Side-chain substitutions in a minibinder against an Alistipes DUF306 protein

The target is a DUF306 domain-containing protein from Alistipes, and the sequence shown may be one domain of it.

Target sequence: MKKIFTAAVLFAAMTACCGGAQTALEGTTWKLAEMEGIPAGAIDAGTDAFTLKFDAADTLVSGRTNCNRFFGKYEKQDGKLEFGNLGMTRMACPDMQYEDAFVRMLDEVDRYEIVGSELKLYDDKTLLAGFRAAAPEASAEAERK

Starting minibinder, 68 residues: GPGYNPPNDPELSERIFRFMDKVAYELAKEKGLSEEEFGEKMFDRLEEWFEEEGLPDVSDYFEVRKLN

The site spreads over the target's strands and their neighboring loops and helices. The binder's two helices cover the area around target F71, while its short strand pairs with the target backbone at L86 and M88. Its tail reaches a target helix bearing L106 and D107.

Every structure and effect on binding here is a plausible computed estimate, and none has been measured. Each candidate is made from the best design so far, called the incumbent, and compared with it. Substitutions always refer to the binder.

1. Q: Binder F38, in the second helix, rests against target F71. What does F38D do?

A: The predicted effect is neutral. D38 gives up that packing and only grazes target K73. The aromatic contact seems dispensable, perhaps because other binder residues also cover target F71. The starting design remains the incumbent.

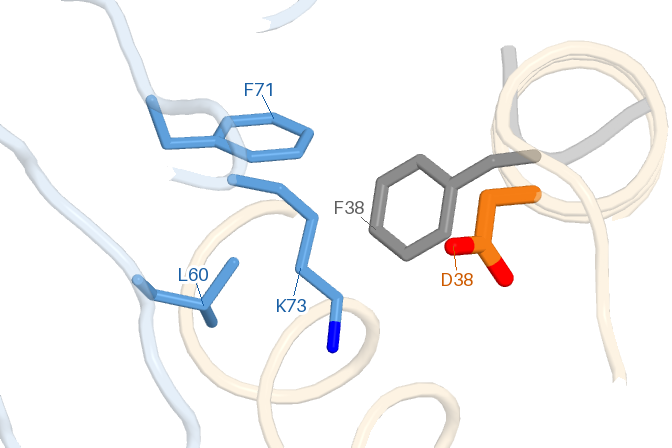
F38D near target L60, F71 and K73, with the old side chain gray, the new one orange and target residues blue. These views use one predicted model apiece and draw its polar contacts as dashes; some don't hold up in repeat predictions, and the text doesn't count them.

2. Q: On the binder's strand, F62 lies against target F71, G87 and M88. How does F62V fare?

A: Its predicted effect is positive, and this candidate becomes the incumbent. V62 merely brushes target M88 and R90, and binder A28 leaves target L60, so the contacts do not explain the gain. One possibility is that valine, whose branched side chain suits strands, steadies the backbone pairing.

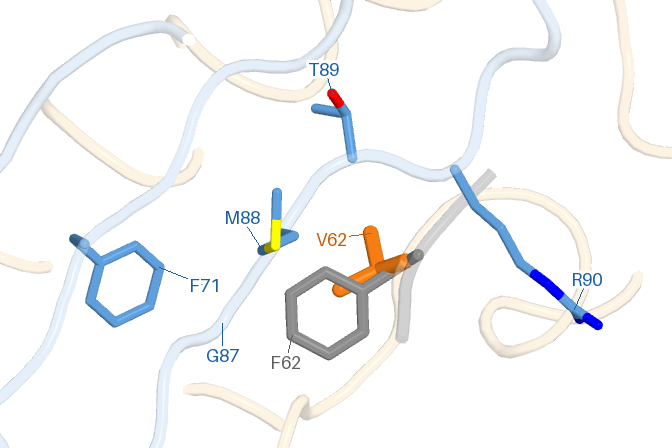
F62V with target F71, G87, M88, T89 and R90.

3. Q: Binder N8, in the opening loop, grazes target M91 and A92, while F38 now only skims target L60. What follows from N8T with F38W?

A: Together they have a negative predicted effect. T8 holds no steady contact, and W38 settles against target F71. Binder S13 gains target M91, while binder Y4 loses target R90. Neither substitution can be blamed alone, but restoring an aromatic contact evidently does not guarantee improvement.

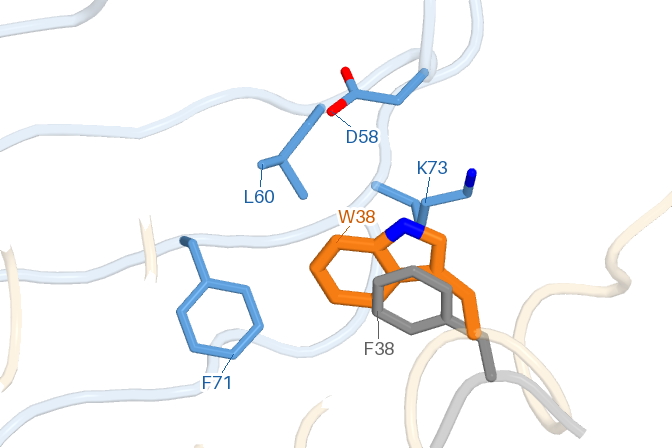
F38W with target D58, L60, F71 and K73.

4. Q: Binder strand residue E63 shares a backbone hydrogen bond with target M88 and leans on target R90. What happens with E63F?

A: The predicted effect is negative. F63 keeps the bond and spreads over target M88, T89 and R90. However, binder R65 loses its salt bridge to target E99, and binder L67 parts from target L106. These losses, or the removal of an acid beside an arginine, may outweigh the added packing.

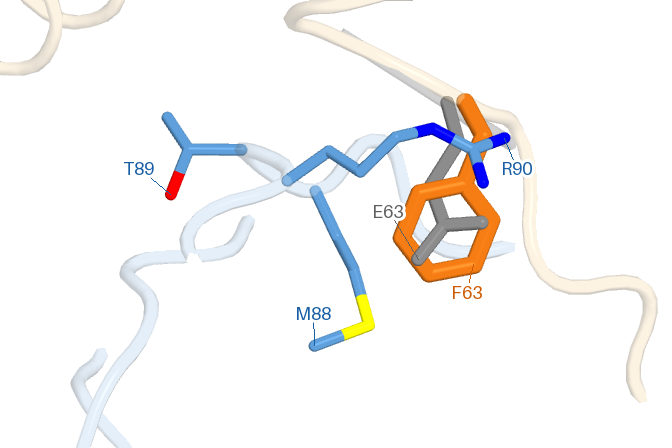
E63F with target M88, T89 and R90.

5. Q: In the binder's end loops, the backbones of P7 and N68 hydrogen bond to target A92 and D107, respectively. What comes of P7M with N68S?

A: This pair is neutral in predicted effect and is not kept. M7 trades its bond for packing against target R90, and S68 adds a side-chain bond to target D107. Binder R18 gains a salt bridge to target E143, while binder Y4 and P6 lose their packing. The gains and losses may cancel.

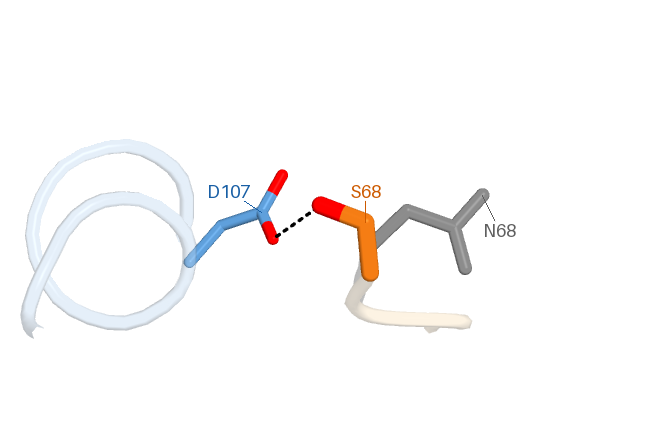
N68S with target D107.

6. Q: Binder F17, in the first helix, covers target R69, F70 and T89, and binder loop residue Y61 pairs its backbone with that of target R90. What is the effect of F17P with Y61N?

A: The predicted effect is strongly negative, and the binder can no longer be placed reliably on the target. Proline lacks the backbone NH that a helix uses for hydrogen bonding, so it could distort the helix as well as remove the aromatic contact. Y61N may also contribute.

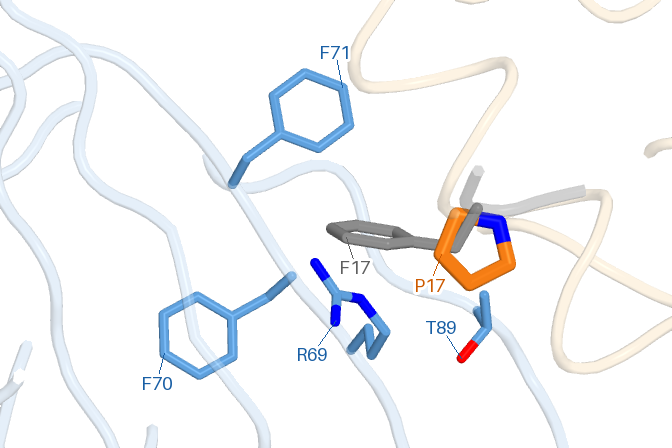
F17P with target R69, F70, F71 and T89.

7. Q: On the binder's strand, R65 bonds to the backbone of target L86, lies across target M88 and V103, and forms salt bridges with target E99 and D100. How does R65M compare?

A: Here the predicted effect is negative. M65 preserves the backbone bond and the packing but loses both salt bridges. Methionine can imitate arginine's nonpolar stem, which suggests that the charged tip is what this acidic patch rewards.

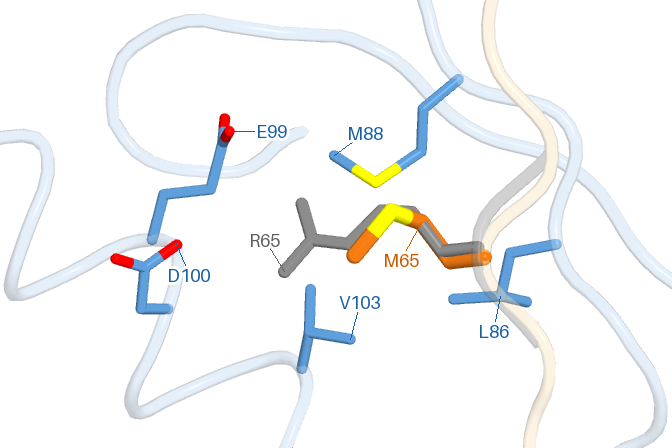
R65M with target L86, M88, E99, D100 and V103.

8. Q: In the binder's first helix, E14 forms a salt bridge with target R69, and F17 contacts target R69, F70 and T89. What do E14L and F17V do together?

A: Their predicted effect is negative. L14 has no lasting contact, and V17 reaches only target R69. Binder P10 loses its packing, though S13, M20 and D21 gain some. Valine may be too small to replace the ring, but the cost cannot be separated from that of E14L.

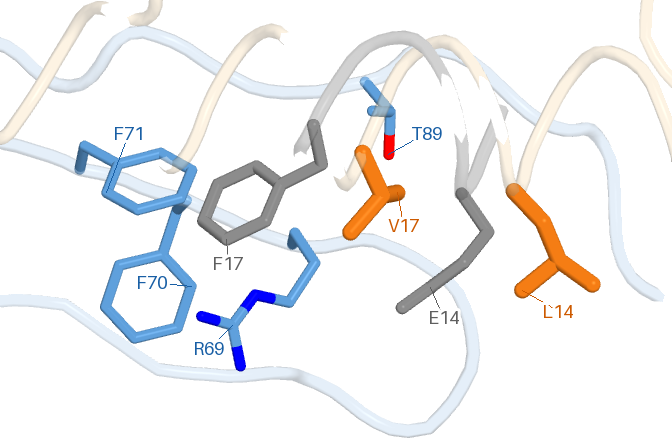
F17V and E14L with target R69, F70, F71 and T89.

9. Q: Binder tail residue L67 nestles among target F83, G84, L86, L106 and D107, with its backbone bonded to target N85. What does L67Q change?

A: The predicted effect is neutral, so the incumbent stays. Q67 retains the bond and lies against target G84, N85 and D107, away from the hydrophobic residues. The binder's opening loop also loses contacts. Why these losses are tolerated is unclear from the contacts.

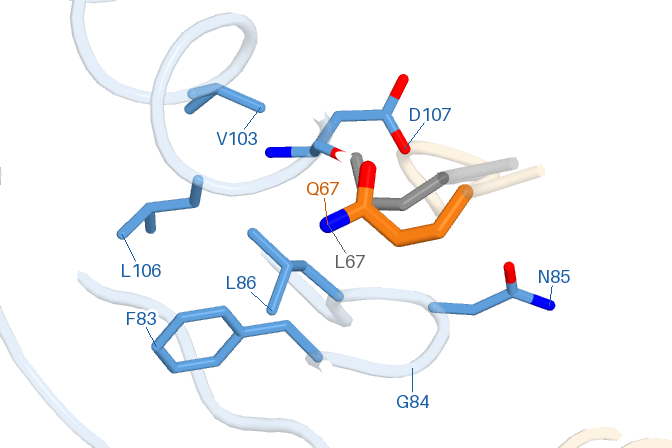
L67Q with target F83, G84, N85, L86, L106 and D107.

10. Q: Binder E14 pairs with target R69, while binder loop residue D60 only skims target R90. Where does E14G with D60S land?

A: It lands level with the incumbent, a neutral predicted effect. G14 loses the salt bridge, and S60 still skims target R90. Binder M20, Y25 and A28 gain packing as the opening loop sheds contacts. The salt bridge therefore appears nonessential, which hints that F17V mattered more in candidate 8.

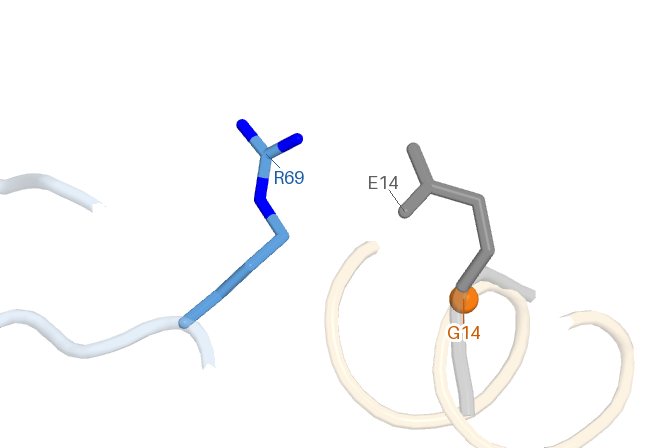
E14G with target R69.

11. Q: Binder L67 still occupies the patch around target F83, L86 and L106. What about L67V?

A: This substitution has a negative predicted effect. V67 keeps the backbone bond and most of the packing but no longer reaches target L106. Glutamine loses that contact too without a penalty, so the cause may instead be valine's shortness or its branching next to the backbone.

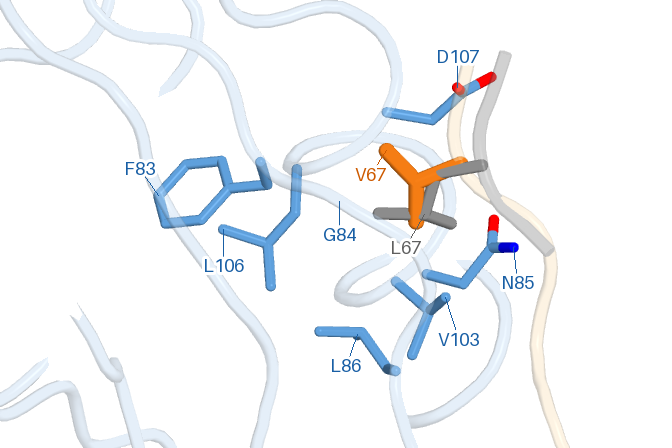
L67V with target F83, G84, N85, L86, L106 and D107.

12. Q: Binder A28, in the first helix, sits against target D58. How does A28E turn out?

A: The predicted effect is negative. E28 still touches target D58, now placing one acidic side chain beside another. Charge repulsion is the likely cost.

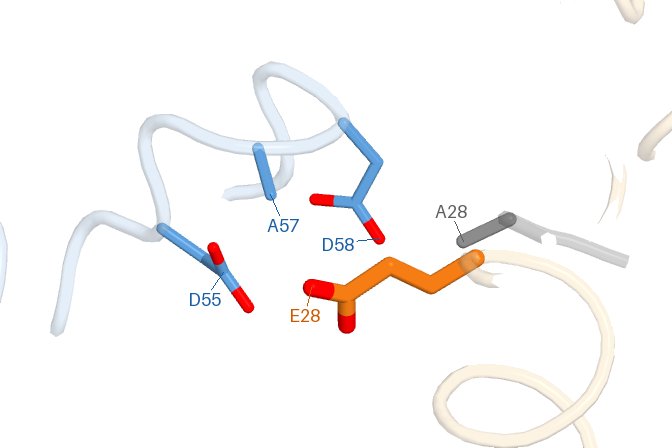
A28E with target D55, A57 and D58.

13. Q: Binder D21, also in the first helix, has no consistent contact with the target. What does D21M bring?

A: The predicted effect is strongly positive, and D21M joins F62V in the incumbent. M21 packs against target S62 and F71. Binder S13, F17 and Y25 gain contacts with target M91, F71 and D58, respectively, although binder P7 loses its backbone bond. Burying a charge is costly, so a flexible nonpolar chain probably suits this aromatic surface much better than aspartate does.

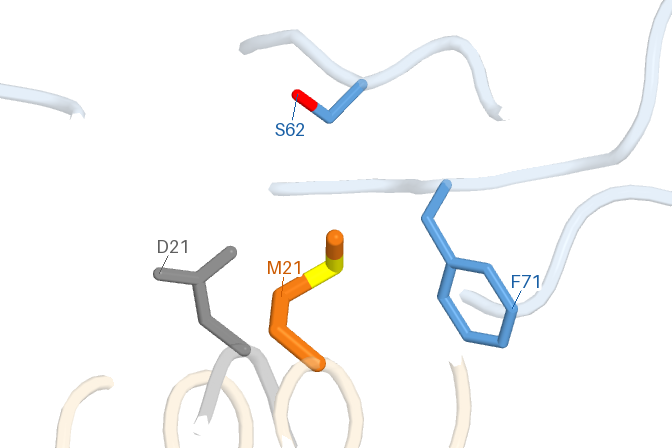
D21M with target S62 and F71.

14. Q: One helical turn further on, binder Y25 rests on target D58 and L60. What results from Y25W?

A: In predicted effect it is neutral, and tyrosine stays. W25 makes only glancing contact with the same residues, while binder F38 picks up target K73. A larger ring apparently finds no extra surface to use here.

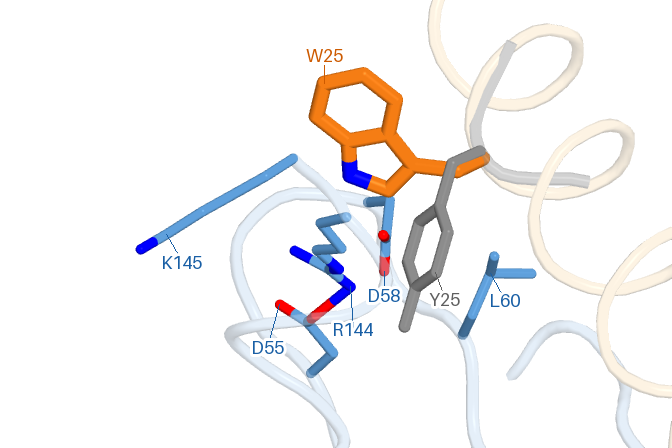
Y25W with target D55, D58, L60, R144 and K145.

15. Q: Binder Y25 contacts target D58 and L60, and binder E35, in the second helix, lies against target G84 and N85, bonding to the latter's backbone. How does Y25N with E35L perform?

A: A strongly negative predicted effect follows. N25 scarcely reaches target D58, and L35 makes no steady contact. Leucine's side chain cannot hydrogen bond, and asparagine offers less surface than a ring. Loosening both helices at once may explain the size of the drop, though each substitution's share is unknown.

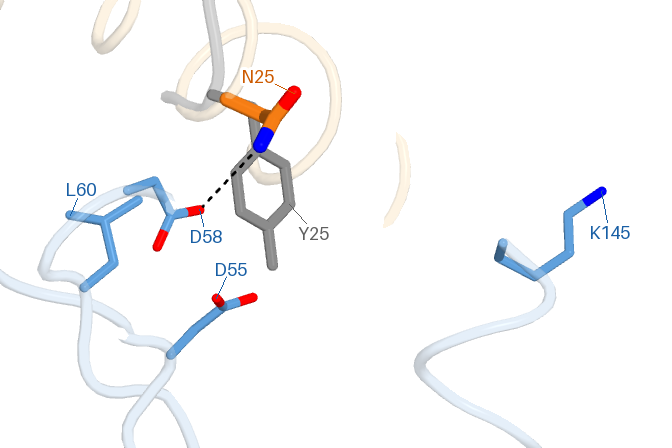
Y25N with target D55, D58, L60 and K145.

16. Q: In the incumbent's opening loop, Y4 has no stable contact with the target. What does Y4M do?

A: The predicted effect is neutral, and the incumbent is unchanged. M4 also finds no partner, although binder P6 gains packing against target R90. This side chain seems peripheral to the interface.

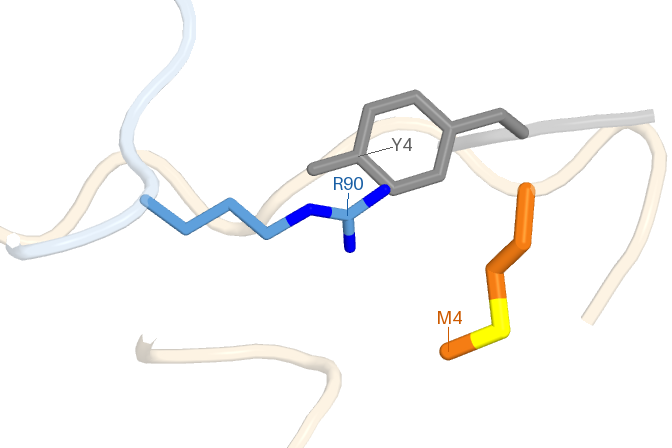
Y4M with target R90.

17. Q: Binder Y25 lies on target D58 and L60, while binder G39, in the second helix, has no steady contact. What happens with Y25H and G39Y?

A: The pair has a positive predicted effect and enters the incumbent. H25 hydrogen bonds to target D55 and D58 while still touching target L60. Y39 packs against target F71, N85 and G87 and bonds to the backbones of the latter two. Binder N8 also gains a bond to target A92. Both new rings combine packing with polar contacts, which plausibly helps, but neither can take the credit alone.

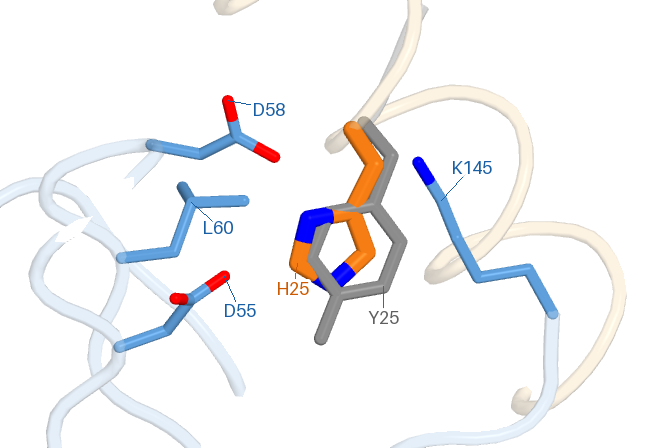
Y25H with target D55, D58, L60 and K145.

Candidate 17 is the best design overall. It carries F62V, D21M, Y25H and G39Y, and their combined predicted effect relative to the start is strongly positive, with a confidently modelled interface.

Final sequence: GPGYNPPNDPELSERIFRFMMKVAHELAKEKGLSEEEFYEKMFDRLEEWFEEEGLPDVSDYVEVRKLN

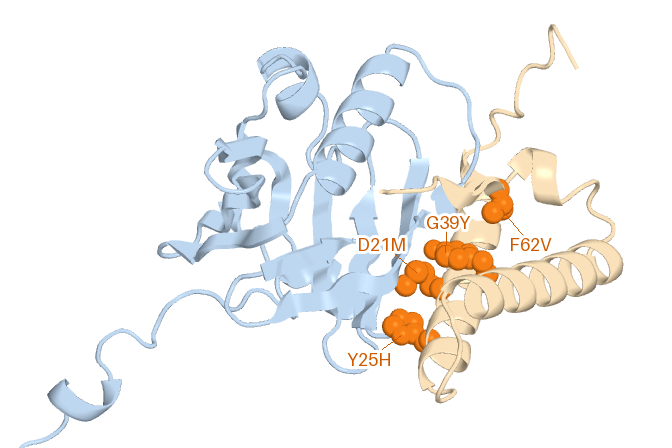
The final complex, with the target pale blue, the binder pale orange and side chains that differ from the start as orange spheres.

The predictions favor a binder that covers target F71 with nonpolar side chains and pairs its backbone with target L86, M88 and R90. The clearest preferences are for methionine over aspartate at binder position 21, valine over phenylalanine at 62, and arginine at 65, facing target E99 and D100. Paired substitutions give less direct support to binder F17 against target R69 and F70, H25 beside target D55 and D58, and E35 and Y39 bonding to the target backbone around N85.

The predictions disfavor an acid at binder position 28, phenylalanine in place of glutamate at 63, and valine at 67, where the longer leucine or glutamine serves. Proline within the first helix is probably best avoided too, as is losing the contacts of binder positions 25 and 35 together.